The target is a HicB-like antitoxin of toxin-antitoxin system domain-containing protein from a Gammaproteobacteria bacterium.

Target sequence: MKYLAVVELGDNETAFGVSVPDVEGFFSAGDTFEDALTKASEGLQSHIELLLELGGELPKPSDIGTHTLTNFGENHIVSFIDIDMNFDKKERVNISLPRHILKYMDKEVESNPKYKDRSDFIAKTALEKRYA

Starting nanobody, numbered sequentially along the chain: QVQLQESGGGLVQAGGSLRLSCAASAALSSFYLTGWYRQAPGKERAAAAAAITSGKTWAADSVKGRFTISRDNAKNTVYLQMNSLKPEDTAVYYCAASRSYSGYNFYWGQGTQVTVSS

Predicted structure:
């Protein structure tokens, strides 16, 4: 998945600034053009991963033609950041849990629309523990 | 865990100056990026100025030449010198810091109001 990136050119005293118009509030910077894009790519990847882990929605990428109408200055370069969506790929694993824990989980899945199934319960409760 | 505390906001006439301070509870060297975001009424929060570990700085086009970010590592304090203030600079200013390369900052101050009267 590709997001438009706008790189403001820097110099020996000013950083190269990177903004992503479709991701409000995202900003990164680096010492050179390549450094700034590399760091912005890593930062945006981490941001998107966290956003989806917390149940947020993926920001919708827009066409480059839409953003060229925003009148970027002459010291700006338009580029792209690729987001690797493979981090959200499910893996099948085998686990053993105490029977009373399985019964508790099944009751929660039955009574609470937050949880789709056992796998969803485990994933969401593990995330809540990590960020609690 | 990390606390950021802003000070220096207030009311100022257009053309005036203000200096914002942000005291951090952790060493500034532990952050890749430190900066100031602002949120004007009815608008999304946006980066106004930033500094990275190399000491290089950045400022948004709307404030370039008027706002200067600086850091005092000994005092664990980030500054924003705001000159030639305009009514459109009226916003809540948030200190921000990130240990990662993300400009989506994990640590925020509570914000300080800056109001520029015409």
């Amino acid at each position: 998945m590709k997001y438009l990136a706008v790189v403001e050119l820097g110099d020996n005293e000013t950083a190269f600034g990177v903004s992503v118009p479709d991701v409000e509030g995202f900003f990164s910077a680096g010492d050179t053009f390549e450094d700034a894009l590399t760091k912005a790519s890593e930062g945006l990847q981490s941001h998107i991963e966290l956003l989806l882990e917390l149940g947020g929605e993926l920001p919708k990428p827009s066409d480059i033609g839409t953003h060229t109408l925003t009148n970027f200055g002459e010291n700006h370069i338009v580029s792209f950041i690729d987001i690797d969506m493979n981090f959200d790929k499910k893996e099948r694993v085998n686990i053993s849990l105490p029977r009373h824990i399985l019964k508790y989980m099944d009751k929660e899945v039955e009574s609470n629309p937050k949880y789709k199934d056992r796998s969803d319960f485990i994933a969401k409760t593990a995330l809540e523990k990590r960020y609690a | 865990q990390v606390q950021l505390q802003e000070s220096g906001g207030g009311l100022v006439q257009a053309g005036g100056s203000l200096r914002l301070s942000c005291a951090a509870s952790a060493a500034l060297s532990s952050f890749y990026l430190t900066g100031w975001y602002r949120q004007a009424p009815g608008k999304e929060r946006a980066a106004a100025a930033a500094a990275i570990t190399s000491g290089k700085t950045w400022a948004a086009d709307s404030v370039k030449g008027r706002f200067t970010i600086s850091r005092d590592n000994a005092k664990n304090t980030v500054y924003l010198q705001m000159n030639s203030l305009k009514p459109e600079d009226t916003a809540v200013y948030y200190c921000a810091a990130s240990r990662s390369y993300s400009g989506y900052n994990f640590y925020w101050g509570q914000g300080t109001q800056v109001t520029v009267s015409s």

Every structure and binding outcome here is a computed prediction, and none has been measured.

## Round 1

We give the binder aspartate in place of Tyr32 and arginine in place of Leu33 in CDR1, leucine in place of Ile52 in CDR2, and glutamate in place of Ser98 in CDR3. The result comes out ahead in the prediction and becomes our working design.

Asp32 loses tyrosine's hydrogen bond to the target's Ala29 backbone but stays against Lys39, whose charge it complements. Arg33 adds a hydrogen bond to the target's Phe27 backbone. Leu52 extends isoleucine's contact with the target's Ala29 and Gly30 to Ala15 and Asp31, while Glu98 grazes Ser28. The whole binder also shifts, so no single mutation can claim the gain.

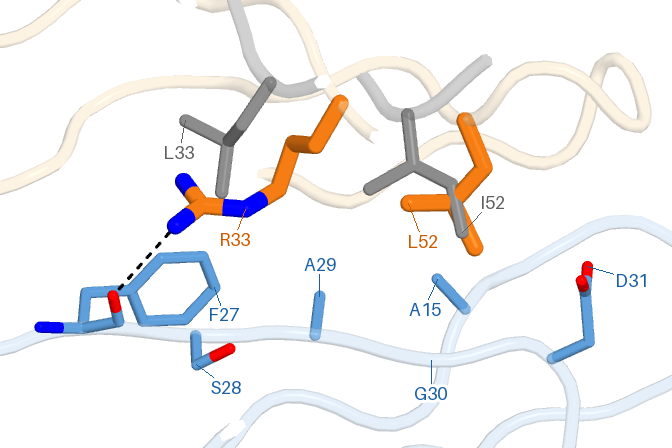
Leucine in place of Ile52 and arginine in place of Leu33 near target Phe27 and Ala29, with old side chains gray, new ones orange and target residues blue. These views use one predicted model apiece and draw its polar contacts as dashes; a bond that most other predictions lack is treated as absent in the text.

## Round 2

Next come serine in place of Asp32, phenylalanine in place of Arg33, arginine in place of Leu52 and aspartate in place of Ser100. This variant comes out far behind in the prediction.

It has no reliable pose, so we can only infer why. Arginine may suit leucine's snug site poorly, and Asp100 could repel the target's Glu42, which Ser100 brushes.

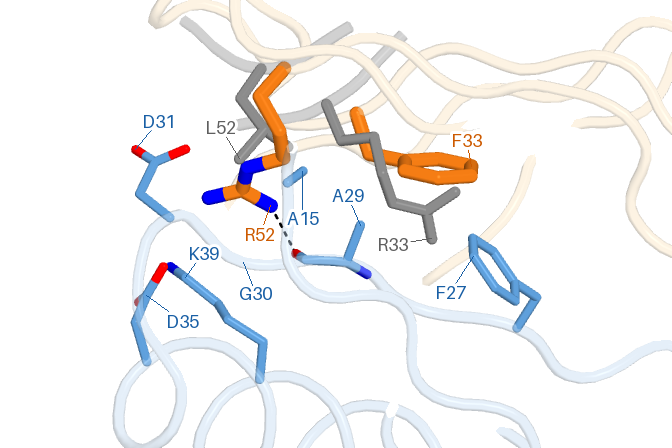
Arginine in place of Leu52 and phenylalanine in place of Arg33, with target Ala15, Phe27 and Ala29.

## Round 3

With leucine in place of Trp58 and histidine in place of Tyr104, the prediction puts the binder far behind.

The new contacts are uncertain, but we know the old ones. Trp58 hydrogen-bonds to the target's Glu8 and rests against Phe27, and leucine offers neither the donor nor the broad ring. Tyr104 covers the target's helix at Gly43 and Ser46. Either loss could matter.

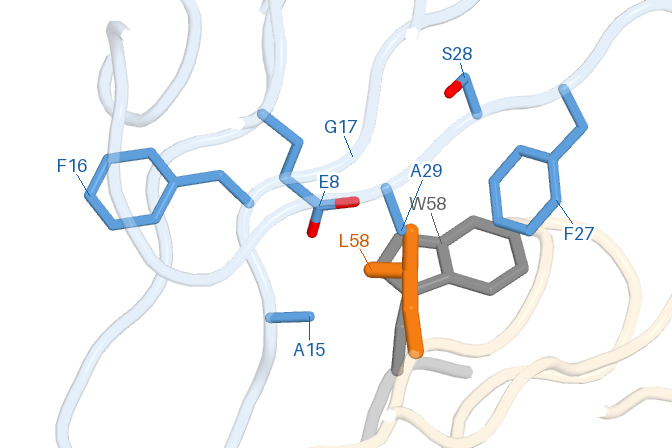
Leucine in place of Trp58, with target Glu8 and Phe27.

## Round 4

Here we try threonine in place of Arg33 and asparagine in place of Ser54, and the pair comes out behind.

Asn54 preserves serine's hydrogen bond to the target's Asp31. The short Thr33, however, loses Phe27 and only skims the target's Ala29 and Lys39. That looks the likelier cost, even though the binder's Tyr37 picks up a bond to the Phe27 backbone.

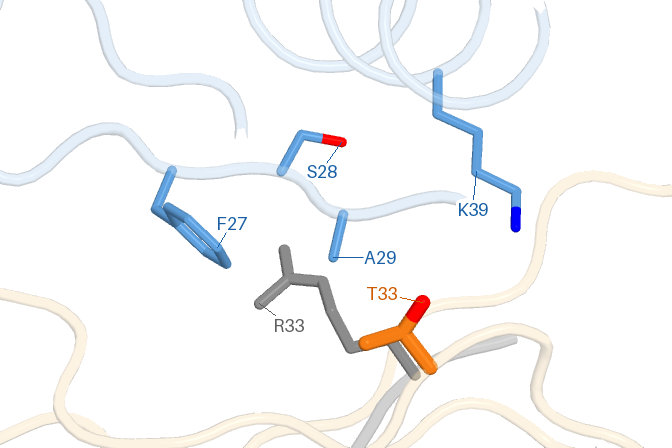
Threonine in place of Arg33, with target Phe27, Ala29 and Lys39.

## Round 5

Histidine in place of Leu52, together with arginine in place of Ser100, lands far behind in the prediction.

No dependable pose emerges. Arginine might seem a natural partner for the target's Glu42, but the pair gains nothing from it. Perhaps a rigid, polar ring cannot copy leucine's fit against the target's Ala15, Ala29 and Gly30.

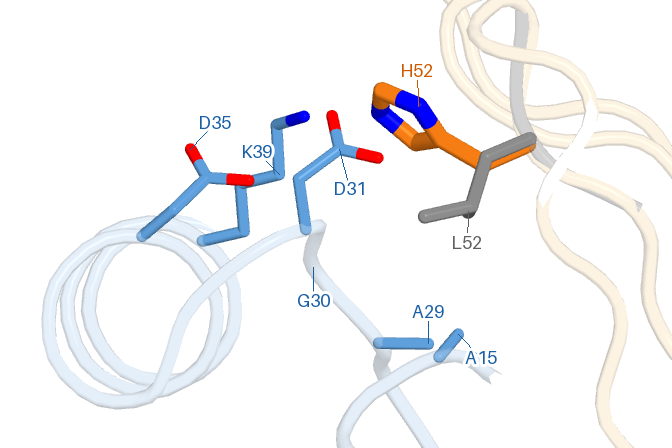
Histidine in place of Leu52, overlaid on the working design's pose, with target Ala15, Ala29 and Gly30.

## Round 6

Now we restore two starting residues, with isoleucine in place of Leu52 and serine in place of Glu98. The variant comes out behind.

Ile52 touches the same target residues as leucine, and Ser98 gives up only a faint contact with Ser28. The contacts do not explain the drop, but at least one of Leu52 and Glu98 evidently helps.

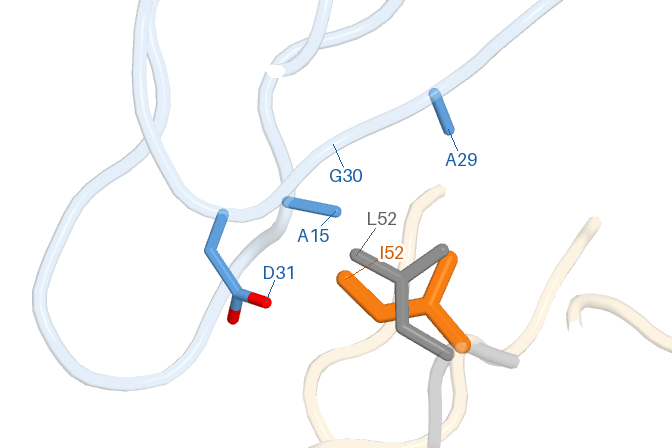
Isoleucine in place of Leu52, with target Ala15, Ala29, Gly30 and Asp31.

## Round 7

This round combines phenylalanine in place of Arg33, serine in place of Thr53, glutamine in place of Glu98 and glycine in place of Ser102. In the prediction, it falls behind the working design.

Phe33 lies against the target's Phe27 and Ala29, but its ring cannot donate arginine's hydrogen bond, a plausible cost. The other new residues make no lasting contact with the target.

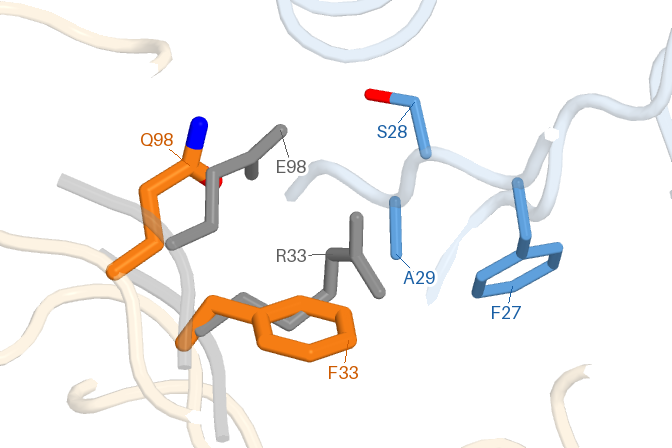
Phenylalanine in place of Arg33 and glutamine in place of Glu98, with target Phe27, Ser28 and Ala29.

## Round 8

Again we have phenylalanine in place of Arg33, serine in place of Thr53 and glutamine in place of Glu98, now with serine in place of Asn105. This set comes out far behind.

Gln98 gains a hydrogen bond to the target's Ser28, but Phe33 leaves Phe27 for Ser28. Positions 53 and 105 stay off the target. The steeper fall than in round 7 could reflect losing Asn105 or lacking Gly102.

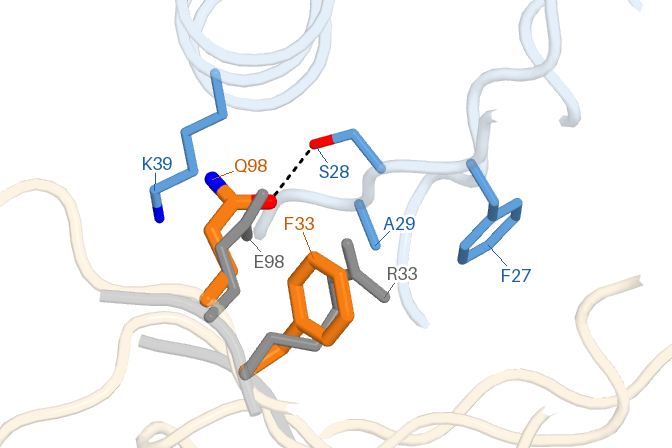
Phenylalanine in place of Arg33 and glutamine in place of Glu98, with target Phe27, Ser28 and Lys39.

## Round 9

With threonine in place of Ser100 and phenylalanine in place of Tyr104, the prediction comes out about level, and we keep the working design.

Thr100 brushes the target's Glu42 just as serine does. Phe104 still covers Gly43 and Ser46 and adds Glu42, suggesting that this helix needs the ring more than the hydroxyl.

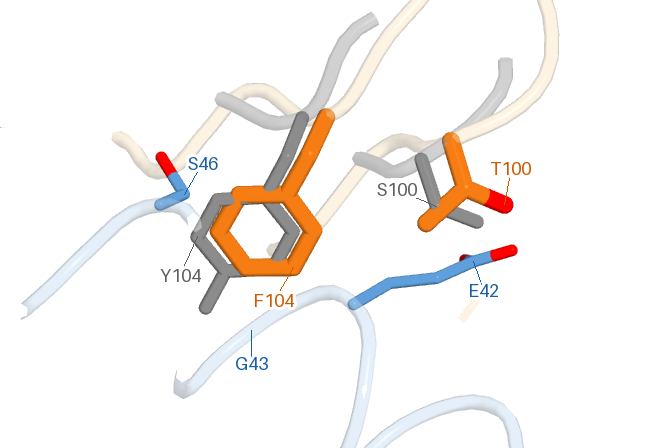
Phenylalanine in place of Tyr104 and threonine in place of Ser100, with target Glu42, Gly43 and Ser46.

## Round 10

Isoleucine in place of Leu52 returns, alongside proline in place of Tyr104, and the design comes out behind.

Ile52 again keeps leucine's partners. Pro104 trades the target's Gly43 and Ser46 for Leu50, and the binder's Asp32 loses touch with Lys39. Uncovering the helix may hurt, but isoleucine was also part of round 6's decline, so proline's share is unclear.

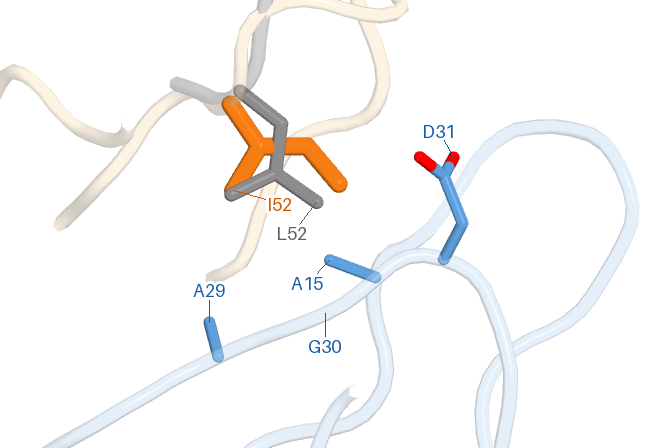
Isoleucine in place of Leu52, with target Ala15, Ala29, Gly30 and Asp31.

## Round 11

We now try valine in place of Arg33, threonine in place of Lys56, leucine in place of Trp58 and methionine in place of Tyr104. Together they come out far behind in the prediction.

The binder cannot be placed with confidence. Lys56 normally reaches along the target's loop from Asn12 to Ala15 and hydrogen-bonds to the backbones of Asp11 and Asp31. Threonine is probably too short for that, but every mutation here replaces a contacting side chain.

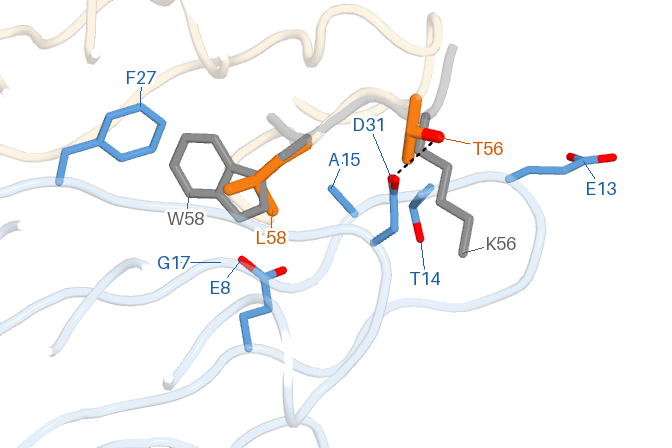
Threonine in place of Lys56 and leucine in place of Trp58, with target Glu8, Glu13, Phe27 and Asp31.

## Round 12

Tyrosine in place of Arg33, paired with phenylalanine in place of Tyr104, also comes out far behind.

The binder shifts, Tyr33 has only glancing contact with the target's Phe27, and Phe104 holds just Ser46. Since Phe104 was tolerated in round 9, suspicion falls on Tyr33 and the lost backbone hydrogen bond.

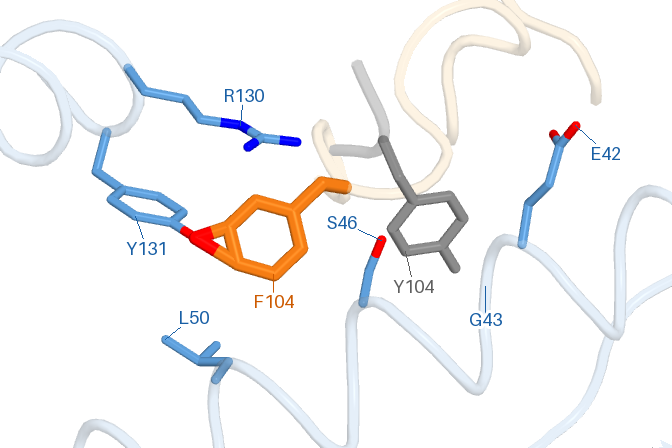
Phenylalanine in place of Tyr104, with target Glu42, Gly43, Ser46 and Leu50.

## Round 13

In CDR2, we put leucine in place of Ser54 and glutamine in place of Thr57. The prediction leaves this variant far behind.

Leucine's side chain cannot hydrogen-bond to the target's Asp31 and hardly reaches it. Gln57 keeps threonine's backbone pairing with the target's Ala15 but loses Glu13. The binder's Arg33 and Ala47 also stop packing against Phe27, so the disruption seems to spread.

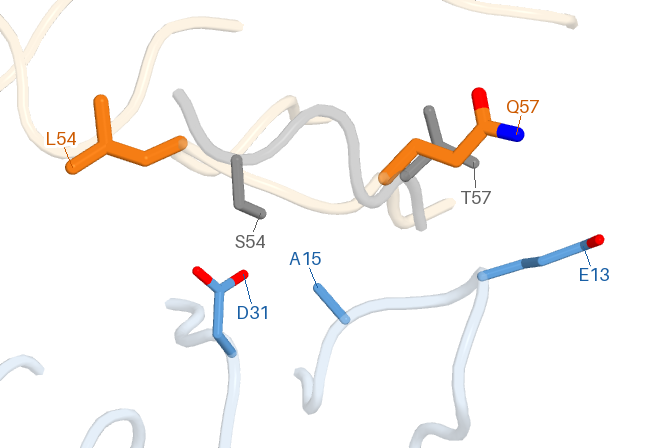
Glutamine in place of Thr57 and leucine in place of Ser54, with target Glu13, Ala15 and Asp31.

## Round 14

Histidine in place of Leu52 and histidine in place of Ser54 together come out far behind.

There is no trustworthy pose to inspect. Both original residues touch the target's Asp31, and the rings may crowd that spot. Round 5 shares His52, which makes it a suspect without isolating it.

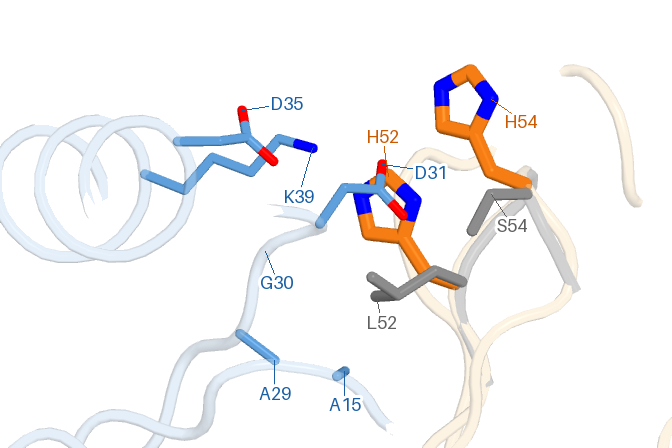
Histidine in place of both Leu52 and Ser54, overlaid on the working design's pose, with target Ala29, Gly30 and Asp31.

## Round 15

We pair threonine in place of Ser100 with glycine in place of Ser102. This comes out ahead in the prediction and becomes the working design.

Thr100 still only grazes the target's Glu42, and position 102 makes no stable contact before or after. Elsewhere, the binder's Arg33 gains packing with Ser28, and Tyr104 with Glu42. Glycine may let CDR3 settle more comfortably, though it is never tested alone.

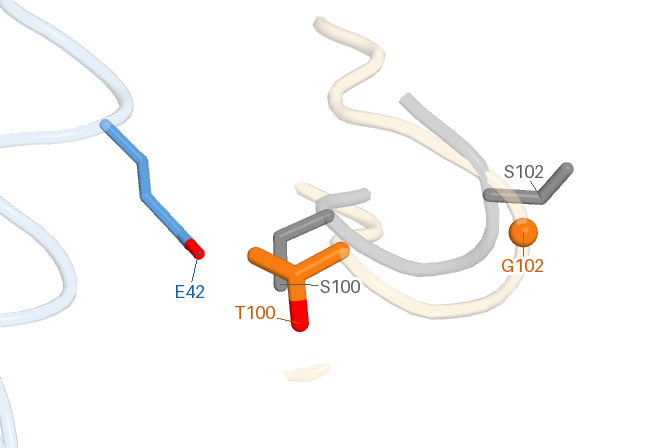
Threonine in place of Ser100 and glycine in place of Ser102, with target Glu42.

## What the predictions favor

The best design carries the mutations of rounds 1 and 15: Asp32, Arg33, Leu52, Glu98, Thr100 and Gly102. It comes out far ahead of the starting nanobody in the prediction, with a confidently modelled interface.

Final sequence: QVQLQESGGGLVQAGGSLRLSCAASAALSSFDRTGWYRQAPGKERAAAAAALTSGKTWAADSVKGRFTISRDNAKNTVYLQMNSLKPEDTAVYYCAAERTYGGYNFYWGQGTQVTVSS

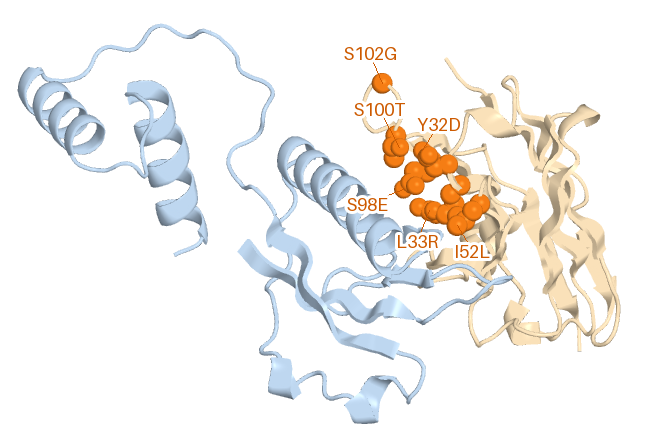
The final complex, with the target pale blue, the binder pale orange and side chains that differ from the start as orange spheres.

In CDR2, the predictions favor leucine at 52 against the target's Ala15, Ala29 and Gly30, and a small hydrogen-bonding residue at 54 for Asp31. They keep the long Lys56 along the target's loop, Thr57 for backbone pairing, and Trp58 between Glu8 and Phe27. The framework's Lys64 adds a salt bridge to Glu8.

In CDR1, they favor aspartate at 32 beside the target's Lys39, and arginine at 33 to reach the Phe27 backbone. In CDR3, they favor an aromatic ring at 104 over the target's helix, with Thr100 and Gly102 together.

Most of these preferences are inferred from combined mutations. With that caution, the predictions argue against short or aromatic residues at 33, histidine or arginine at 52, bulky residues at 54, and giving up the rings at 58 and 104.